Designing a nanobody against a 2-hydroxyacid dehydrogenase domain

The target is a D-isomer specific 2-hydroxyacid dehydrogenase catalytic domain-containing protein, possibly just one domain of it.

Target sequence: MTKILANDGISNSGIAALETAGFEVLTTKVAQEQLTNFINENNIRALLVRSATKVPKEVINACPNLKLIGRGGVGMDNIDVAYAKEKGLYVINTPAASSESVAELVFAHLFSGVR

The site centres on a target helix running from E100 to S112, which presents acidic E104 and hydrophobic L105, F107, A108 and F111. R115 follows it, and target residues E19 to F23 lie nearby. The binder is a nanobody, and each chain is numbered sequentially.

Starting binder: QVQLQESGGGLVAAGGSLRLSCAASGNISNIYMMGWYRQAPGKERELVASISRRGLLVYADSVKGRFTISRDNAKNTVYLAMASLKPEDTAVYYCAAFQIIPDPNRPRRGKLSAYWGQGTQVTVSS

Predicted starting complex, target first:
């Protein structure tokens, strides 16, 4: 089952929409210092953040199995977007999207992998 | 079970256009999303465009403004209109349908079934 970490909080409707789409959603608030270890130990495929969690190139490099970074709200200053895209990650921004639309965006991007 | 019939691939000069079709048949209830994915030699399969049951359209950044996904619900068919084709669009294009069936033991979580077409080659010559 594909795992998603929502590290900066997520609404109950957001959790429900992702679970309906077939994802396992982890909502533990993981400290910045432990983020790469948690992602790797739990085989997190998608990381959903708001403004509090930083995703610089060091995190991207340390997490080879991460395929998607999602940013709720406006702006993506906490994510090295150019570097993530260079490394083949999907980066999505969901400033006004409904919980169902966020789940659909995550789903479309993650199920491009091996059958 | 869902069957997918793809058509419309081929060889085209750079700057040209193609239209791919994917007709779905069989047990097509509970399809959550249909879309087009592509795989170039030596690369992982990647999203091109998708359309959800609710009508949400998703495009890869590399095809935005050039490709259009659409759906004919009466024919259970999705289309990919490809314009301004570039050599880097060369790949095998796969239609996919993703079905999510409620799991009685986990009522908030569905069981995913993915159905893939056989793929159609699109080759864009320079």
């Amino acid at each position: 089952m594909t795992k998603i970490l929502a590290n900066d909080g997520i609404s109950n409707s957001g959790i429900a929409a992702l679970e309906t789409a077939g994802f396992e959603v982890l909502t533990t608030k993981v400290a910045q210092e432990q983020l790469t270890n948690f992602i790797n130990e739990n085989n997190i495929r998608a990381l959903l953040v708001r403004s509090a969690t930083k995703v610089p190139k060091e995190v991207i490099n340390a997490c080879p199995n991460l395929k998607l970074i999602g940013r709720g709200g406006v702006g993506m200053d906490n994510i090295d977007v150019a570097y993530a895209k260079e490394k083949g990650l999907y980066v999505i921004n969901t400033p006004a999207a409904s919980s169902e639309s966020v789940a659909e965006l995550v789903f479309a991007h993650l199920f491009s992998g091996v059958r | 079970q869902v069957q997918l019939q793809e058509s419309g691939g081929g060889l085209v000069a750079a700057g040209g256009s193609l239209r791919l079709s994917c007709a779905a048949s069989g047990n097509i209830s509970n399809i959550y999303m249909m879309g087009w994915y592509r795989q170039a030699p030596g690369k992982e399969r990647e999203l091109v465009a998708s359309i959800s049951r609710r009508g949400l359209l998703v495009y890869a950044d590399s095809v935005k403004g050039r490709f259009t996904i659409s759906r004919d619900n009466a024919k259970n068919t999705v289309y990919l209109a490809m314009a301004s084709l570039k050599p880097e669009d060369t790949a095998v294009y796969y239609c996919a349908a993703f079905q999510i069936i409620p799991d009685p033991n986990r009522p908030r979580r569905g069981k995913l079934s993915a159905y893939w077409g056989q793929g159609t080659q699109v080759t864009v010559s320079s």

All structures and binding effects here come from computation, not measurement. Each round makes substitutions in the baseline, the best binder so far, and compares the result with it.

Round 1. Consider L112H+A114E, both in CDR3. Does it raise, lower, or preserve binding to the target?

Prediction: It raises binding. Binder L112 lay against target F107 and F111, whereas the histidine hydrogen-bonds to the backbone of target T20 and touches A21. Binder position 114, previously without a steady partner, now reaches target F111. The pair may anchor CDR3 to both parts of the site, though neither substitution can be credited alone. Both enter the baseline.

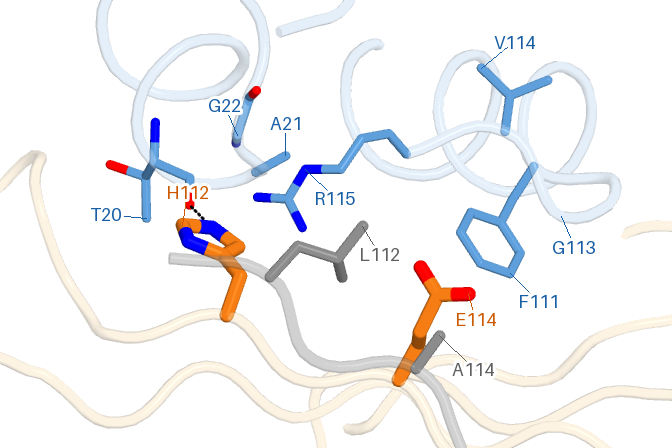
L112H+A114E near target T20, A21, F111 and R115, with old side chains gray, new ones orange and target residues blue. In every panel, a dashed line is a polar contact in that particular model; only those that persist from model to model count as bonds in the text.

Round 2. What does I100F, in CDR3, do to recognition of the target?

Prediction: Recognition suffers badly. Binder I100 rests on target A21, but with phenylalanine the complex cannot be modelled reliably. A rigid ring may be too bulky this close to the target backbone. I100 stays.

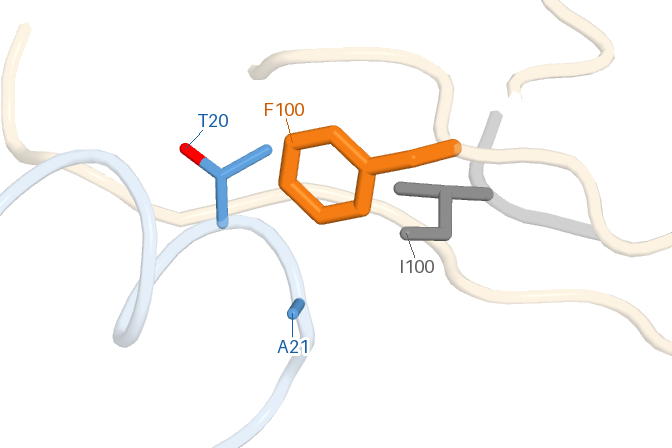
I100F beside target T20 and A21.

Round 3. Does L56S+F98V, in CDR2 and CDR3 respectively, leave binding intact?

Prediction: No, it impairs binding. Binder L56 covers target S101, E104 and L105, and serine trades that for a hydrogen bond to E104. Binder V98 still touches target F107 and F111, as the phenylalanine did, but binder H112 loses its bond to target T20. Reduced nonpolar coverage at either position could be responsible. The baseline stands.

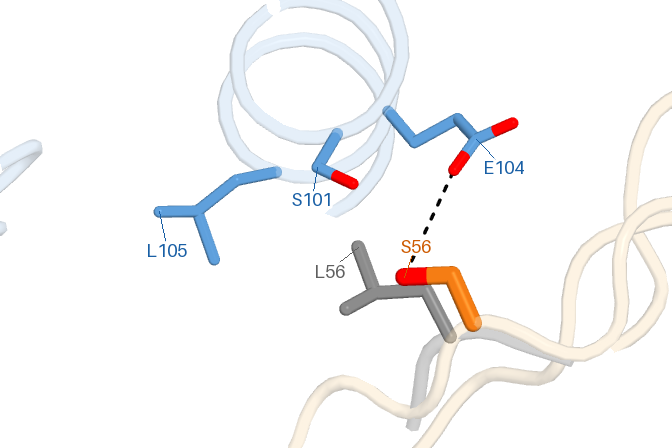
L56S with target S101, E104 and L105.

Round 4. How does the CDR2 variant S52R stack up against the baseline on binding?

Prediction: Far behind it. Binder S52 hydrogen-bonds to target E104, and arginine leaves no dependable binding arrangement. The charge looks suitable, but binder R54 already forms a salt bridge with that glutamate, and another long side chain probably lacks room. S52 is kept.

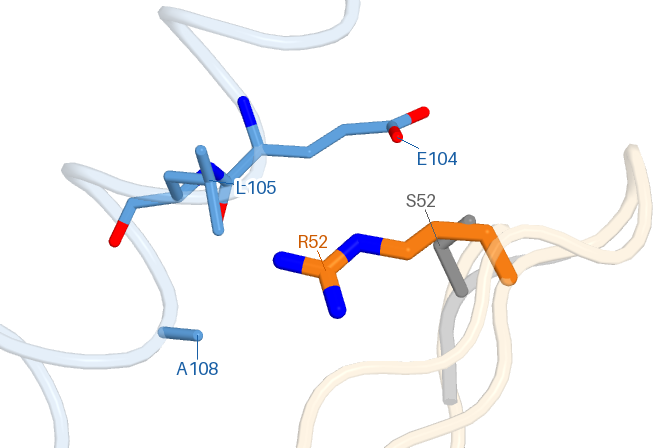
S52R near target E104, L105 and A108.

Round 5. Will L56P let the binder engage the target more strongly?

Prediction: No, much less strongly. Where leucine lay across target S101, E104 and L105, proline only grazes the first two. Its short ring likely cannot cover the helix, and it may also distort CDR2. L56 remains.

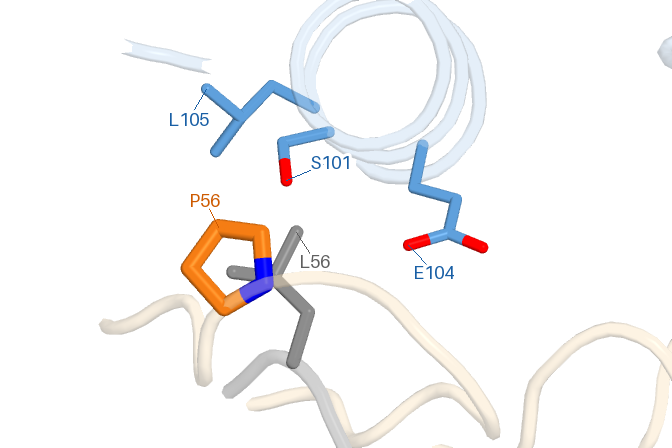
L56P facing target S101, E104 and L105.

Round 6. Consider F98L+E114V, both in CDR3. Does binding rise, fall, or hold?

Prediction: It falls. Binder position 98 keeps target F107 but lets go of F111, and binder Y32 slips off target F107. Valine at binder position 114 still touches target F111, but removes a negative charge near target R115. This round alone cannot apportion the loss, and the pair is dropped.

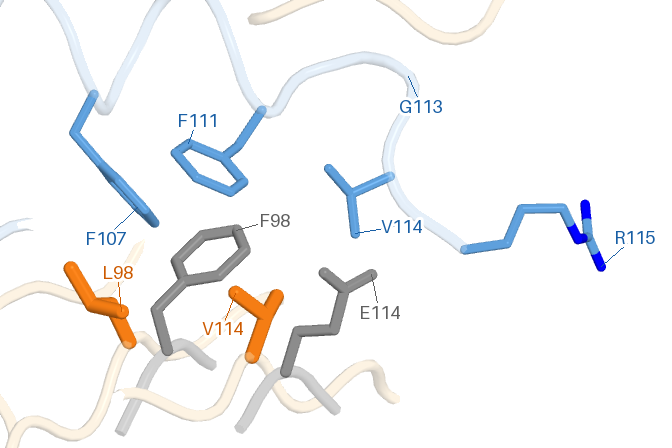
F98L+E114V with target F107, F111 and R115.

Round 7. How does L56H+R108Y, in CDR2 and CDR3, affect recognition of the target?

Prediction: Recognition suffers severely. In the baseline, binder L56 sits on the main helix, while binder R108 touches target A16 and forms a salt bridge with E19. The variant yields no trustworthy complex. Losing the leucine's fit or the arginine's charge could each matter, and neither substitution is kept.

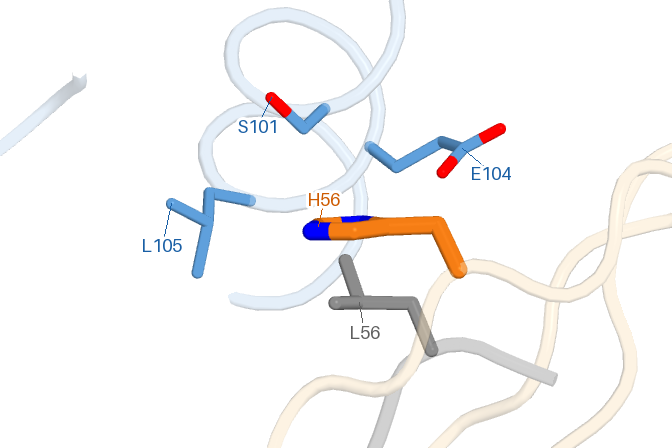
L56H beside target S101, E104 and L105.

Round 8. Does F98L on its own leave binding intact?

Prediction: Yes, and it improves it. Leucine touches target F107 and F111, as phenylalanine did. Binder A96 now reaches target F111 too, although binder Y32 loses target F107. A somewhat smaller, more flexible hydrophobic side chain may fit better against these rings. The result also points to E114V as the liability in round 6. F98L joins the baseline.

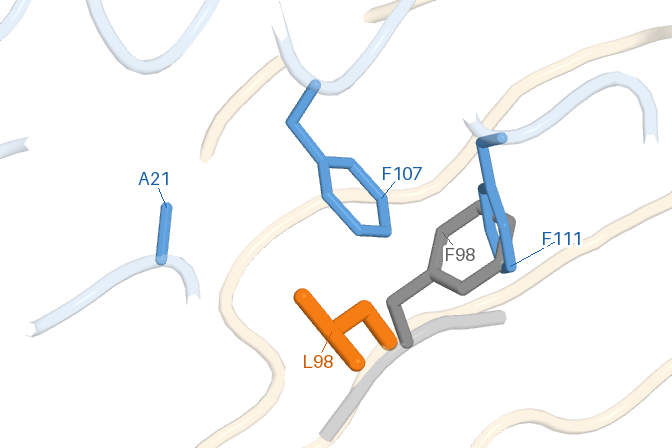
F98L among target A21, F107 and F111.

Round 9. How does A96I+E114F, both in CDR3, compare with the baseline on binding?

Prediction: It falls far behind. Binder A96 and E114 both touch target F111, and in this baseline the glutamate also forms a salt bridge with target R115. After substitution, the binder's placement is uncertain. Crowding around target F111 and loss of the charge pair are both plausible causes. The baseline is unchanged.

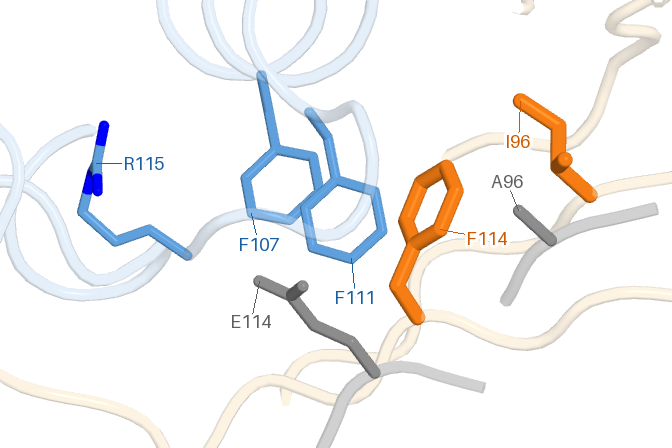
A96I+E114F near target F107, F111 and R115.

Round 10. Will R108I+H112Y, both in CDR3, make the binder engage the target more strongly?

Prediction: No, far less strongly. Isoleucine still touches target E19, but gives up the arginine's salt bridge to it and a backbone hydrogen bond with target T20. Tyrosine keeps the histidine's contacts with target T20, A21 and G22, and adds a hydrogen bond to the G22 backbone. That extra bond does not rescue the pair, which is discarded.

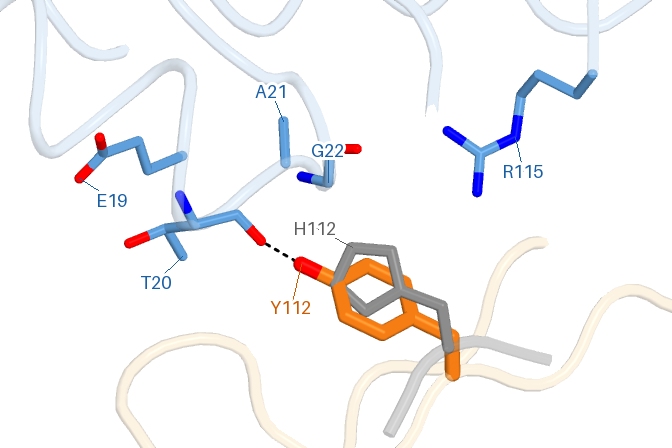
H112Y with target E19, T20, A21 and G22.

Round 11. Consider H112Y alone. Does it raise, lower, or preserve binding?

Prediction: It lowers binding sharply. This time the tyrosine leaves target T20, A21 and G22, lying against target F107 and R115 and hydrogen-bonding to the latter. Tyrosine fares poorly in both arrangements, which suggests that the smaller histidine fits better and that round 10's loss need not come from R108I. H112 stays.

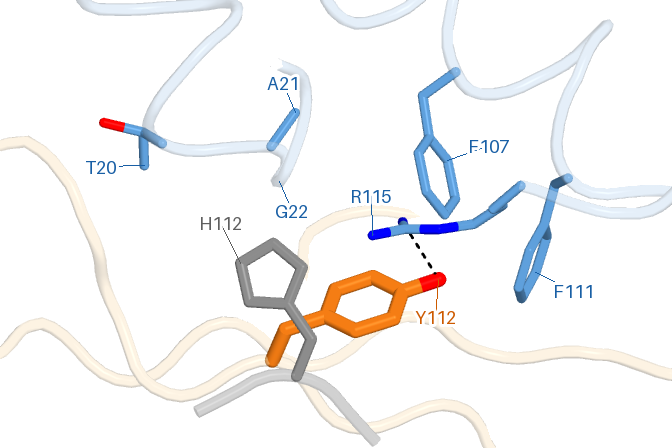
H112Y with target T20, A21, G22, F107 and R115.

Round 12. What effect does Y32E+L56T, in CDR1 and CDR2, have on recognition?

Prediction: Recognition is much poorer. Binder Y32 leans on target E104, whereas glutamate finds no lasting partner and may be repelled by the like charge. Threonine, like serine earlier, replaces the leucine's coverage of the helix with a hydrogen bond to target E104. Either substitution could hurt, and neither is carried forward.

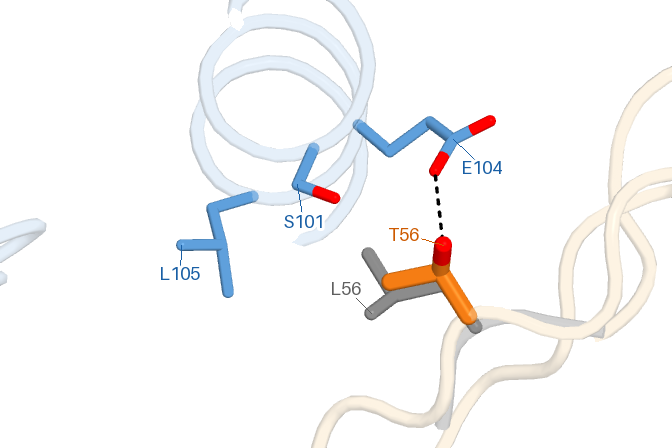
L56T next to target S101, E104 and L105.

Round 13. Does M33A, in CDR1, leave binding intact?

Prediction: Yes, and binding improves. Methionine touches target F107 and A108, while alanine keeps only F107. Meanwhile, neighbouring binder Y32 regains its contact with target F107. Trimming the long side chain may let CDR1 settle more comfortably on the helix. M33A enters the baseline.

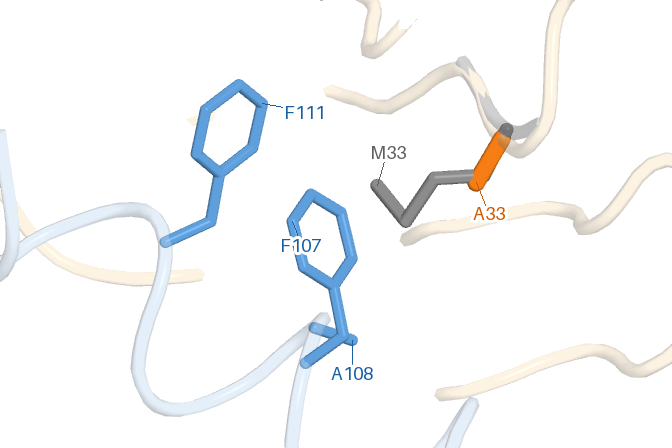
M33A facing target F107, A108 and F111.

Round 14. Where does Y32D stand against the baseline on binding?

Prediction: Far behind it. Binder Y32 now spans target A21, E104 and F107, but aspartate merely brushes F107. Binder H112 also loses its bond to target T20. A short acid probably cannot replace the broad ring, particularly near acidic target E104. Y32 is retained.

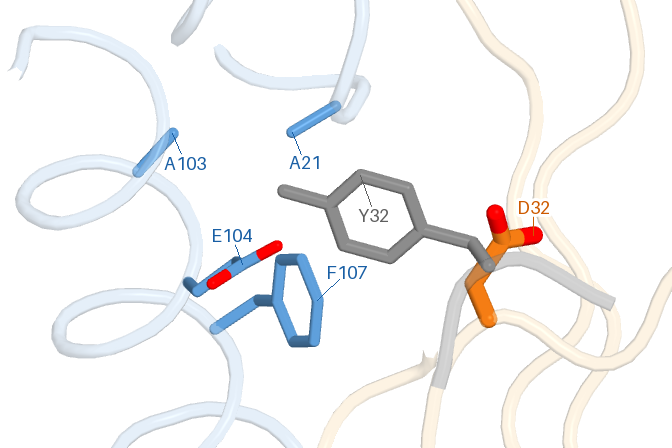
Y32D near target A21, E104 and F107.

Round 15. Will I100V let the binder hold the target more strongly?

Prediction: No, much less strongly. Binder I100 rests on target T20 in this baseline, whereas valine scarcely reaches T20 or A21, and binder H112 loses touch with target A21. Since larger phenylalanine also fared badly, this position seems to need a close match in size and shape. I100 stays.

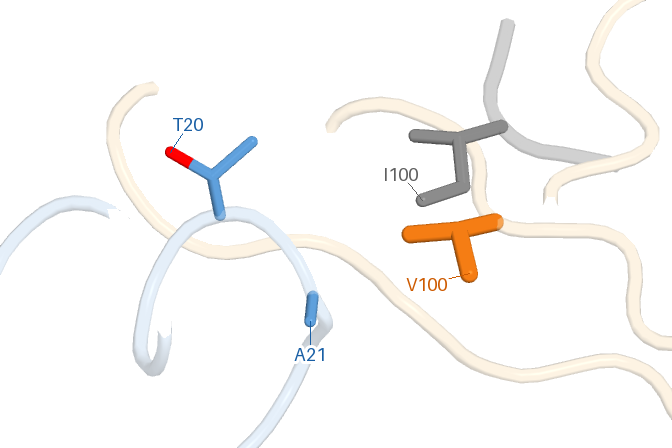
I100V beside target T20 and A21.

Round 16. Consider L98V. Does binding go up, go down, or stay level?

Prediction: It goes down steeply. Both side chains touch target F107, so that contact does not explain the loss. Elsewhere, despite some new CDR3 contacts, binder Y32 loses target A21, binder H112 loses its bond to target T20, and binder W116 loses target R115. The shorter valine may shift the surrounding loops. L98 remains.

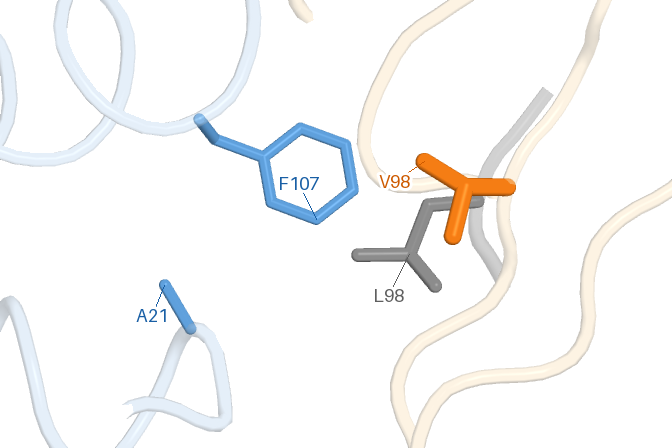
L98V with target A21 and F107.

Round 17. How does Y32R+L56A, in CDR1 and CDR2, affect recognition of the target?

Prediction: Recognition suffers greatly. Binder Y32 and L56 together cover target A21, S101, E104, L105 and F107, and without them no convincing complex emerges. Arginine could in principle pair with target E104, but it lacks the aromatic ring, and alanine has little reach. Their effects cannot be separated, and the baseline holds.

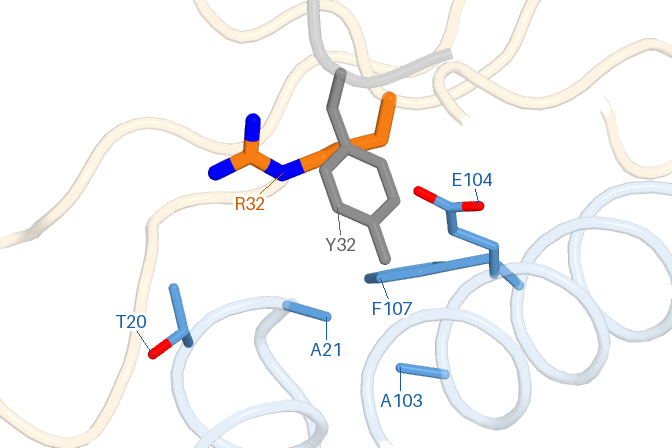
Y32R near target A21, E104 and F107.

The best design overall is the round 13 baseline, carrying M33A+F98L+L112H+A114E. It is predicted to bind far better than the starting nanobody, and its interface is modelled with confidence.

Final binder: QVQLQESGGGLVAAGGSLRLSCAASGNISNIYAMGWYRQAPGKERELVASISRRGLLVYADSVKGRFTISRDNAKNTVYLAMASLKPEDTAVYYCAALQIIPDPNRPRRGKHSEYWGQGTQVTVSS

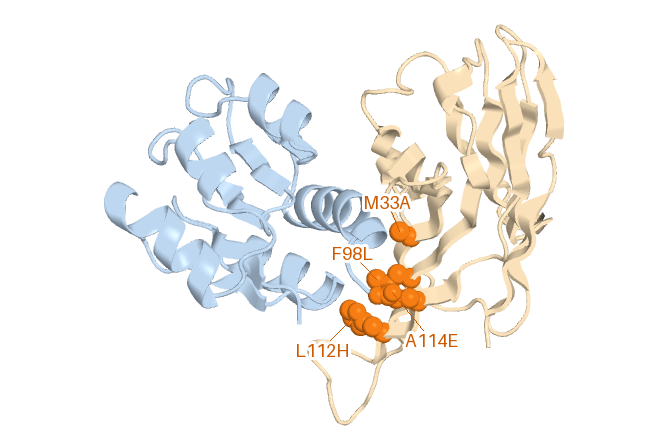
The whole final complex, with the target pale blue, the binder pale orange and side chains that differ from the start as orange spheres.

What does this target want from a binder? Against its F107 and F111, the predictions favor well-fitted hydrophobic side chains: aromatic Y32, small A33 and medium-sized L98, with A96 alongside. Around target E104, they favor a small hydrogen-bonding S52, with the salt bridge from binder R54 left in place and L56 covering target S101 and L105. Near target T20 and A21, they favor I100 for shape and H112 for a hydrogen bond to the target backbone. Glutamate is preferred at binder position 114, where it touches target F111, although its salt bridge to R115 appears in only some models.

The binder framework also contributes, with Y37 and L47 on the helix, D61 paired with target K85, and W116 against target F111 and R115, though none of these was varied.

The predictions argue against arginine at binder position 52, proline at 56, aspartate at 32, tyrosine at 112, valine at 98, and either phenylalanine or valine at 100. Polar replacements for L56 also fare poorly, but were tried only in pairs. Overall, the predictions favor a close fit over added bulk, and an extra hydrogen bond or a complementary charge is no assurance of improvement.